# Fitting an antibody to an acidic face of an AsnC regulator

How do you grip a surface crowded with glutamates? Carboxylates are costly to pull out of water unless they gain a charged or hydrogen-bonding partner, while the nonpolar spots between them call for close packing. That is the problem posed by this site on an AsnC family transcriptional regulator from Paenibacillus.

The target: MLDSIDNHILQRLAQNSRISYTDLAKEVGLSGVAVKERIDKLVNQGIIEQFSIVVNAEKLGKKISAYLELEVEPAHLNTIVEELKANEQVAVLYEMTGACLLHVHILVEDMDQMEQFMHESIYALTGILRVENQILLKRHKNQDGLNI

The starting antibody Fv: VH: EVQLQESGPSLVKPSQTLSLTCSVTGDSITIQLLSWIRKFPGNKLEYMGYISYEGYTRYHPSLKSRISITRDTSKNQYYLQLNSVTTEDTATYYCARGRLDYWGQGTSVTVSS VL: DIVLTQSPATLSVTPGDSVSLSCRASQSVGRRVHWYQQKSHESPRLLIKYASLLQSGIPSRFSGSGSGTDFTLSINSVETEDFGMYFCQQNYYSPSTFGGGTKLEIK

The predicted pose of the binder on its target:
Amino acid sequence: MLDSIDNHILQRLAQNSRISYTDLAKEVGLSGVAVKERIDKLVNQGIIEQFSIVVNAEKLGKKISAYLELEVEPAHLNTIVEELKANEQVAVLYEMTGACLLHVHILVEDMDQMEQFMHESIYALTGILRVENQILLKRHKNQDGLNI
Amino acid sequence: EVQLQESGPSLVKPSQTLSLTCSVTGDSITIQLLSWIRKFPGNKLEYMGYISYEGYTRYHPSLKSRISITRDTSKNQYYLQLNSVTTEDTATYYCARGRLDYWGQGTSVTVSS
Amino acid sequence: DIVLTQSPATLSVTPGDSVSLSCRASQSVGRRVHWYQQKSHESPRLLIKYASLLQSGIPSRFSGSGSGTDFTLSINSVETEDFGMYFCQQNYYSPSTFGGGTKLEIK
Repeated sequence: MLDSIDNHILQRLAQNSRISYTDLAKEVGLSGVAVKERIDKLVNQGIIEQFSIVVNAEKLGKKISAYLELEVEPAHLNTIVEELKANEQVAVLYEMTGACLLHVHILVEDMDQMEQFMHESIYALTGILRVENQILLKRHKNQDGLNI
Repeated sequence: EVQLQESGPSLVKPSQTLSLTCSVTGDSITIQLLSWIRKFPGNKLEYMGYISYEGYTRYHPSLKSRISITRDTSKNQYYLQLNSVTTEDTATYYCARGRLDYWGQGTSVTVSS
Repeated sequence: DIVLTQSPATLSVTPGDSVSLSCRASQSVGRRVHWYQQKSHESPRLLIKYASLLQSGIPSRFSGSGSGTDFTLSINSVETEDFGMYFCQQNYYSPSTFGGGTKLEIK
């Protein structure tokens, strides 16, 4: 179970994951070793899934972001999911409630690569029944992790 | 269960049109995208282009002026047409399913006078 | 066009050896590199998709790794049935391109 110290550690790491264990320890009244042990426990329990960075994809040349909704045949669901998980252009993949639906976020460089992706990575899959595609115009907020 | 078989002439004269057929046996609905690939003497592979079930095509830019990939849904056949061939078009030609997980056996084509 | 450079051009080994085949892209192609085996008088056979995803039916002694520009196909304990040509392919950028191949032969 998480205590108030664990919750403080999570909040601080969500704001700045580069905070030193020493500084974080001062905030919670523990030793640096005790803070490390708590963070290791949070990782081991899967509460902290990973440490990573958030990047500006457009500045890396990925100028097109789109959402796809895919209706798929149940017999092909696992194969389609494995293919999409392996594809680097797929940033987010959710299996949705309803009639075997997948929600897919993609990042590609331009409209030619978008066209290539749709035909080669989506339509070429066996078991795709219906595809809806929405290109994202502007990102107004991006805060996917722990909010607080 | 799905099989692909290339057929066509083994010898074509320069400046003529190379025409190949890819015949699909088994369940043709599993072919969402059909690709043509060729292997030159010396083991160099070139991805020539593809056609989707809906008729969308994408061609290698160097071939775009000479290539046509089509299909006949009633016959479960896919076609490659390459115009104005030269000896540099001598190769083994393959058709393959779009994820390149099933390939035909290949057909050898020599362009010579 | 993206150039894929495979090395070595030829690799001679004794069955039971473990080997690694290299594929280097002229610019980043993410993980969209795929590996094929072509034995004499046969069509290419897909081994690995997306740099590391083993194709169904391929023995687990085959594995792949890499991202960006550097990719590796590994064969743990080569068997006599494994010799032949090996090709990498990228399909991140159009046109899709293949490497020049590595010939794996028995010493």

Structures here are computed, and so is every verdict on whether binding rises, falls or holds; nothing is measured. Numbering runs sequentially along each chain, without an antibody scheme. Binder residues are marked heavy-chain or light-chain, and all others belong to the target. Each variant is built on the current lead and compared with it.

## The rim around Y123 and A86

Q: Heavy-chain I31 and light-chain S52 make no steady target contact. Would heavy-chain I31Y with light-chain S52Y hurt the binder's grip?

A: No, predicted binding improves, and this becomes the current lead. Heavy-chain Y31 lies against Y123, I128, L129 and R130 and hydrogen-bonds to the L129 backbone. Light-chain Y52 covers A86, while heavy-chain S52 and Y53 pick up H119 and Y123, respectively. The rings probably reach surface the smaller residues missed.

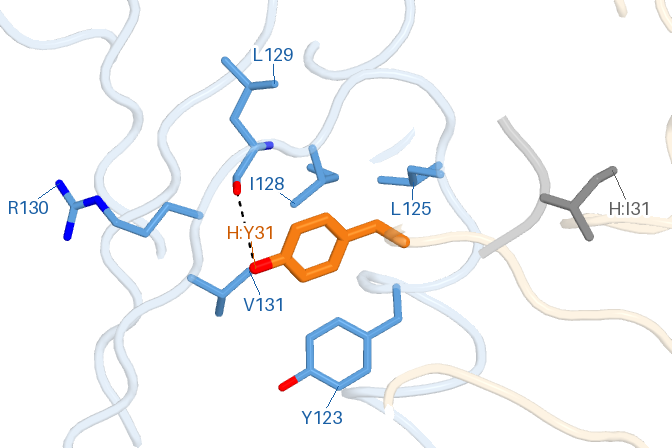
Heavy-chain I31Y near Y123, I128, L129 and R130, with the old side chain gray, the new one orange and target residues blue. Throughout, dashed lines are the polar contacts of just the one model drawn; a bond that most other predictions lack is treated as absent in the text.

Q: Heavy-chain Y53 rests on Y123, and light-chain L53 on A86. Is heavy-chain Y53G with light-chain L53I bad news?

A: Yes, very bad news for predicted binding. The isoleucine still meets A86, but glycine leaves Y123, and hydrogen bonds to H119 and E120 disappear. The missing ring is the likelier cause.

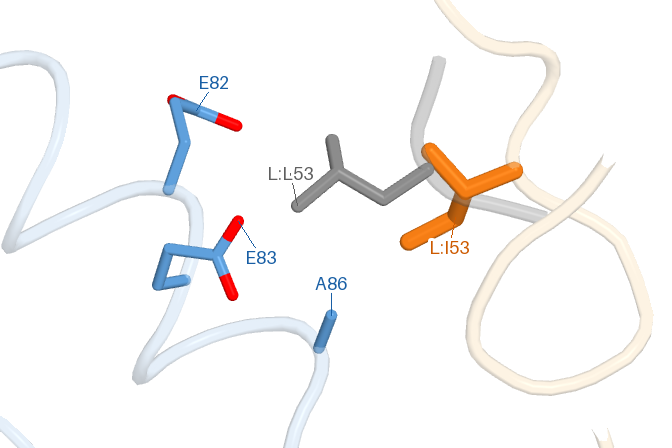
Light-chain L53I beside E82, E83 and A86.

Q: Heavy-chain Y31 covers the I128 patch, light-chain G30 grazes E88, and light-chain Y52 touches A86. Can I order heavy-chain Y31R with light-chain G30Y and Y52S without worrying?

A: No, binding is predicted to drop. Heavy-chain R31 finds a salt bridge to E73, and light-chain Y30 meets K62 and E88. Those gains apparently cannot repay the packing lost with both earlier tyrosines.

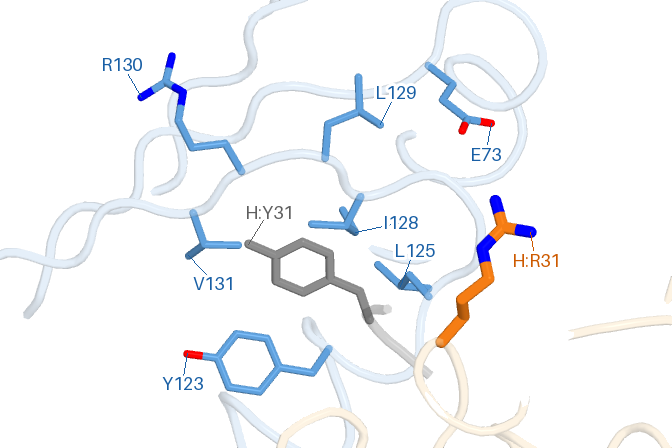
Heavy-chain Y31R among E73, Y123, I128 and R130.

## The central helix and the E88 and E109 loops

Q: Heavy-chain Y56 lies on E115 and H119, hydrogen-bonding to E115. Light-chain R31 brushes E88, and light-chain Y93 hydrogen-bonds to E109. Would heavy-chain Y56V with light-chain R31Y and Y93Q weaken binding?

A: Yes, sharply, in the prediction. The complex cannot be modelled reliably, so contacts offer no explanation.

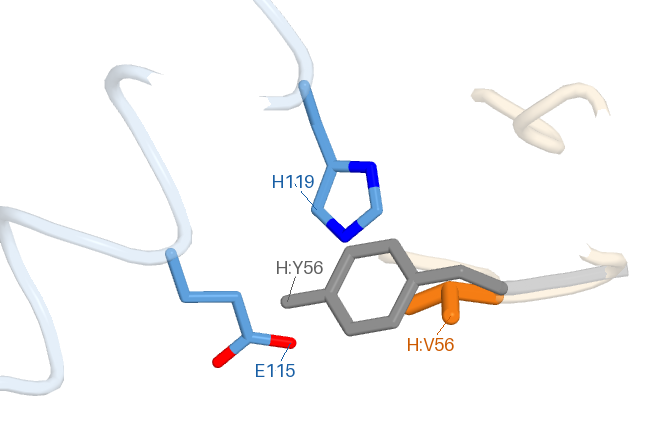
Heavy-chain Y56V with E115 and H119.

Q: Heavy-chain Y50 packs against H119 and E120, hydrogen-bonding to the latter, and heavy-chain G98 skims A124. Light-chain Y92 hydrogen-bonds to K62 and E109. Do heavy-chain Y50F and G98N with light-chain Y92W spell trouble?

A: Yes, predicted binding falls steeply. Heavy-chain N98 gains a hydrogen bond to T126, and light-chain W92 lies on E88 and Q89. However, both tyrosines' side-chain hydrogen bonds are gone, which probably leaves E120 and E109 poorly partnered.

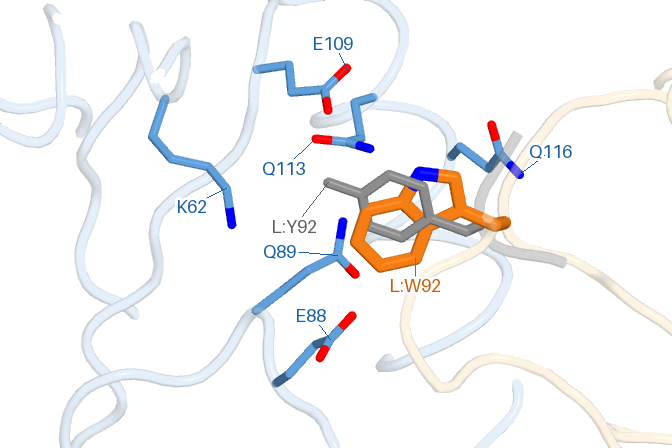
Light-chain Y92W near K62, E88, Q89 and E109.

Q: Heavy-chain Y53 meets Y123, light-chain Y92 bonds to K62 and E109, and light-chain S94 just reaches Q116. Is it safe to order heavy-chain Y53M with light-chain Y92F and S94T?

A: No, a large loss is predicted, and no trustworthy pose emerges. Losing a ring and a bonding hydroxyl together may matter, but that is a guess.

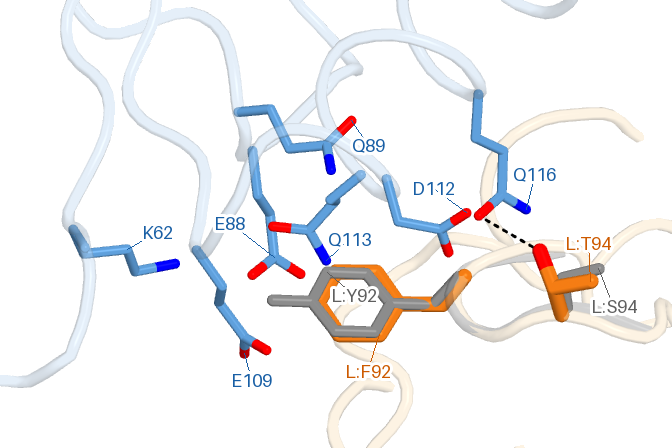
Light-chain Y92F and S94T near K62, E109 and Q116.

Q: Heavy-chain L33 sits on A124, and light-chain L53 on A86. Would heavy-chain L33S with light-chain L53M loosen the grip?

A: Yes, greatly, according to the model. Methionine keeps A86 and adds E82, but serine hardly reaches A124, and heavy-chain hydrogen bonds to E115, H119 and E120 vanish. Leucine may help seat its neighbors on this helix.

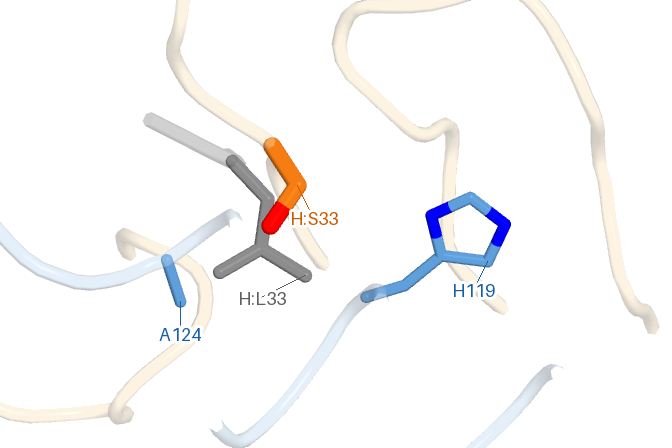
Heavy-chain L33S beside H119 and A124.

Q: Heavy-chain Y50 bonds to E120, and heavy-chain R58 forms salt bridges with D112 and E115. Are heavy-chain Y50T and R58Y bad news?

A: Yes, predicted binding is far weaker, with no dependable pose to inspect. Stripping partners from these acids is a plausible cause.

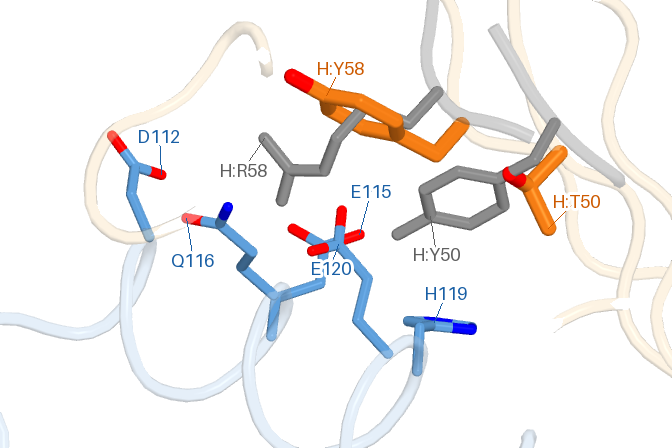
Heavy-chain R58Y and Y50T with D112, E115, H119 and E120.

Q: Heavy-chain Y50 bonds to E120, while heavy-chain R99 pairs with E83 and touches A124. Can I order heavy-chain Y50F and R99K without losing binding?

A: No, binding is expected to drop. Phenylalanine keeps the packing but cannot hydrogen-bond to E120. Lysine keeps the salt bridge but misses A124. Either loss could be responsible.

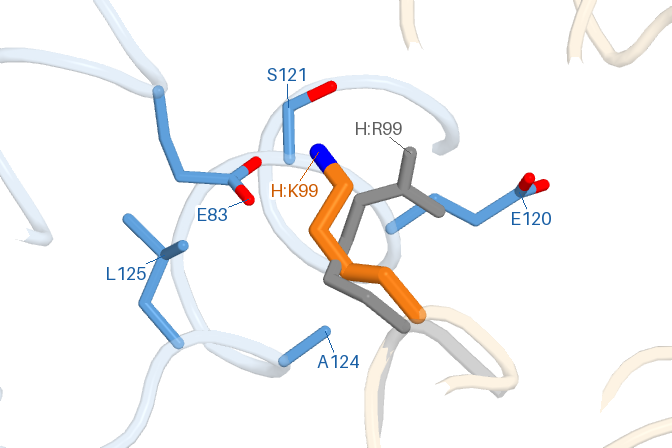
Heavy-chain R99K near E83 and A124.

## Around E83 and A124

Q: Heavy-chain L33 contacts A124, and light-chain K49 forms a salt bridge with E83. Would heavy-chain L33W with light-chain K49Y hurt?

A: Yes, the predicted loss is large. Tyrosine touches E83 but offers no charge. Tryptophan reaches E120 and A124, yet heavy-chain S52 loses H119 and heavy-chain R99 loses A124, perhaps through crowding.

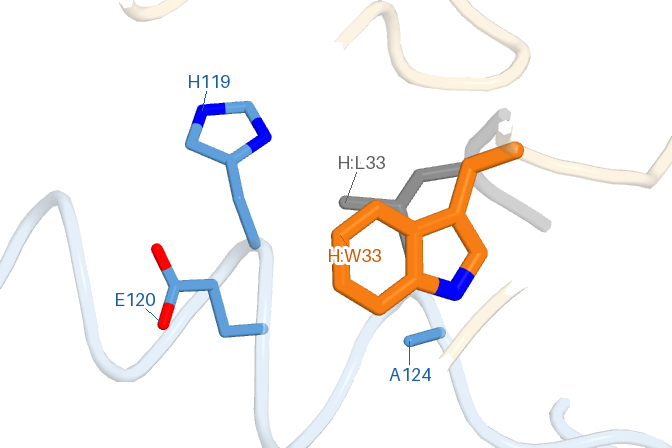
Heavy-chain L33W against H119, E120 and A124.

Q: Light-chain R31 grazes E88, and light-chain Y50 spans E83, A86 and N87, hydrogen-bonding to N87. Are light-chain R31H and Y50Q unwelcome?

A: Yes, predicted binding weakens. Histidine makes only glancing contact, while glutamine keeps A86 and N87 and bonds to the E83 backbone. Across the interface, heavy-chain Y50 loses E120 to heavy-chain Y47, hinting that the fit shifts without the light-chain ring.

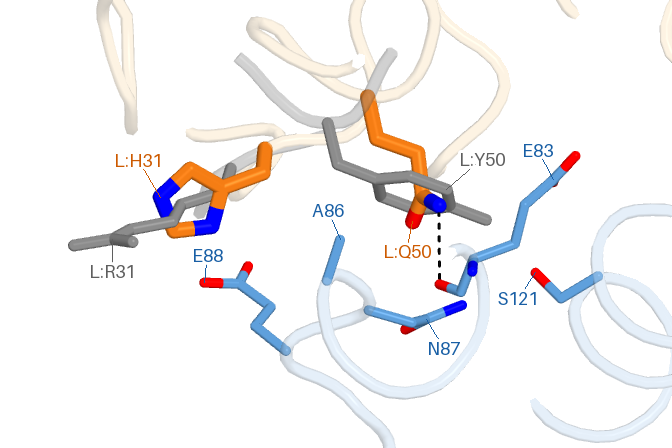
Light-chain Y50Q and R31H near E83, A86, N87 and E88.

## The E88 corner and the H119 edge

Q: Light-chain G30 scarcely meets E88, and light-chain Y92 hydrogen-bonds to K62 and E109. Can I order light-chain G30Y and Y92R with an easy mind?

A: Yes, predicted binding improves, and both edits join the current lead. Light-chain R92 forms salt bridges with E88 and E109 and hydrogen-bonds to Q113, while light-chain Y30 rests on E88. A cation probably suits the space between these acids. G30Y also appeared in a weaker variant, so its own contribution is uncertain.

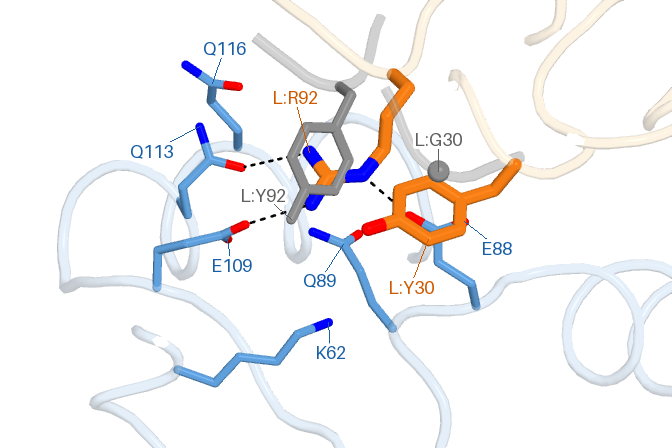
Light-chain Y92R and G30Y near E88, E109 and Q113.

Q: Heavy-chain Y56 covers E115 and H119, and light-chain Y52 covers A86. Would heavy-chain Y56K with light-chain Y52P cost binding?

A: Yes, a great deal is predicted to go. Lysine touches H119 but forms no salt bridge with E115, and proline leaves A86. Nearby acid evidently does not guarantee that a cation can replace a ring.

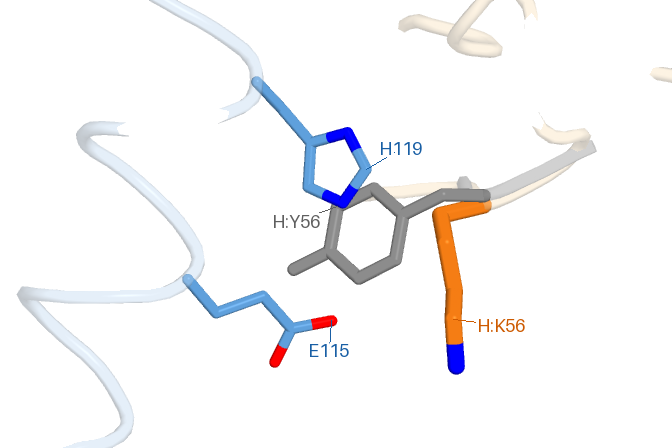
Heavy-chain Y56K beside E115 and H119.

Q: Heavy-chain L33 contacts E120 and A124, and light-chain R92 bridges E88 and E109. Is heavy-chain L33Q with light-chain R92L bad news?

A: Yes, the computed drop is severe. Glutamine moves to H119 and bonds to its backbone, while heavy-chain Y50 loses E120. Leucine touches only Q89. The forfeited salt bridges and disturbed central packing probably both count.

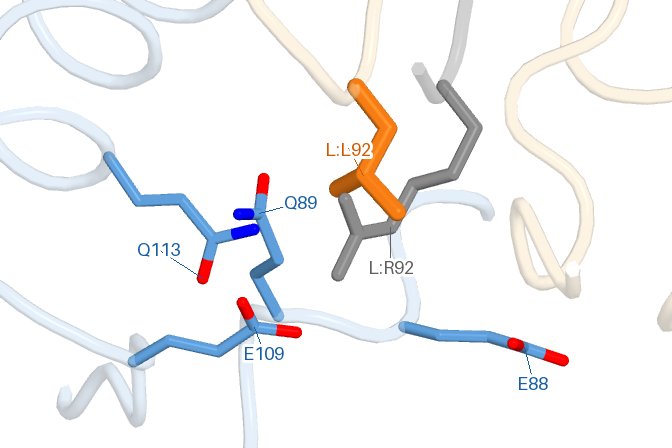
Light-chain R92L among E88, Q89, E109 and Q113.

Q: Heavy-chain Y56 lies on E115 and H119, and light-chain K49 pairs with E83. Can I order heavy-chain Y56W with light-chain K49R without worrying?

A: Yes, predicted binding holds about steady, though the current lead stays unchanged. Both replacements keep the old contacts, suggesting that an aromatic face and a positive charge are what these positions need.

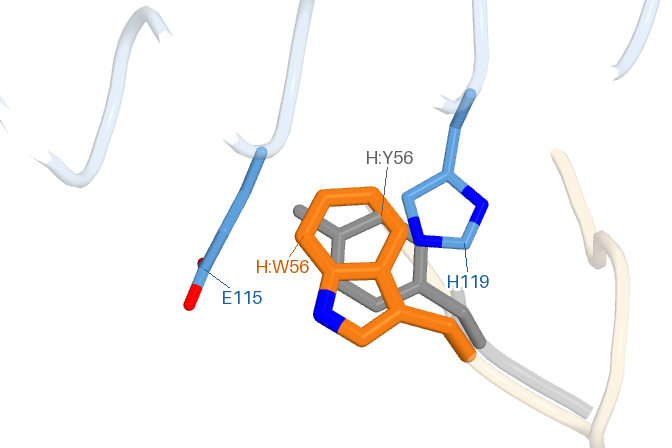
Heavy-chain Y56W with E115 and H119.

Q: Heavy-chain I29 and E54 have no steady target contact, while light-chain R32 pairs with E88 and hydrogen-bonds to Q89. Would heavy-chain I29D and E54D with light-chain R32H hurt the grip?

A: No, predicted binding improves, and all three edits are kept. Histidine hydrogen-bonds to E88, heavy-chain D54 brushes H119, and heavy-chain D29 stays clear of the target. Heavy-chain R58 gains a salt bridge with E120. These contacts do not clearly explain the improvement.

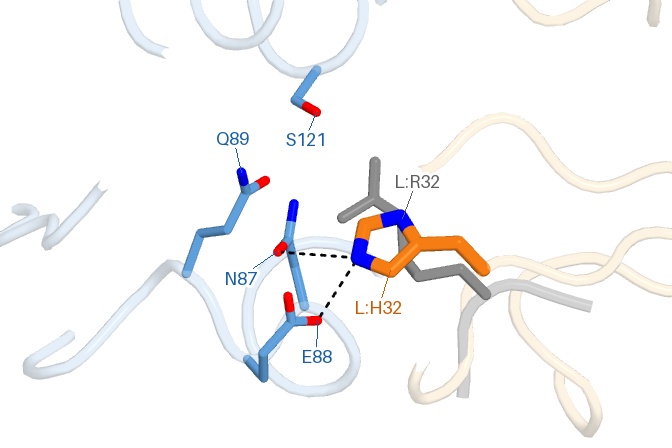
Light-chain R32H near E88 and Q89.

## The whole interface

That variant is the best overall, predicted to bind far better than the start and modelled with confidence. It carries heavy-chain I29D, I31Y and E54D, and light-chain G30Y, R32H, S52Y and Y92R.

The final design: VH: EVQLQESGPSLVKPSQTLSLTCSVTGDSDTYQLLSWIRKFPGNKLEYMGYISYDGYTRYHPSLKSRISITRDTSKNQYYLQLNSVTTEDTATYYCARGRLDYWGQGTSVTVSS VL: DIVLTQSPATLSVTPGDSVSLSCRASQSVYRHVHWYQQKSHESPRLLIKYAYLLQSGIPSRFSGSGSGTDFTLSINSVETEDFGMYFCQQNRYSPSTFGGGTKLEIK

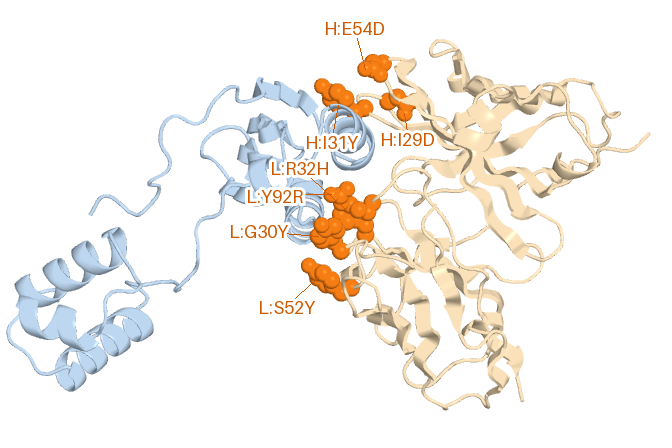
The final complex, with the target pale blue, the binder pale orange and the changed side chains as orange spheres.

Because edits came in groups, single-position preferences remain inferences. The predictions favor cations placed to pair with acids: light-chain R92 for E88 and E109, heavy-chain R58 for D112 and E120, and heavy-chain R99 plus lysine or arginine at light-chain 49 for E83. E120 also appears to want the hydroxyl of heavy-chain Y50.

Elsewhere they favor rings: tyrosines at heavy-chain 31 and 53 around Y123, tyrosine or tryptophan at heavy-chain 56 over H119, and tyrosines at light-chain 50 and 52 over A86. Heavy-chain 33 suits a medium nonpolar side chain such as leucine against A124.

They argue against shrinking those rings or trading them for charges, making heavy-chain 33 polar or bulky, and putting a hydrophobic side chain at light-chain 92 that leaves E109 without a partner.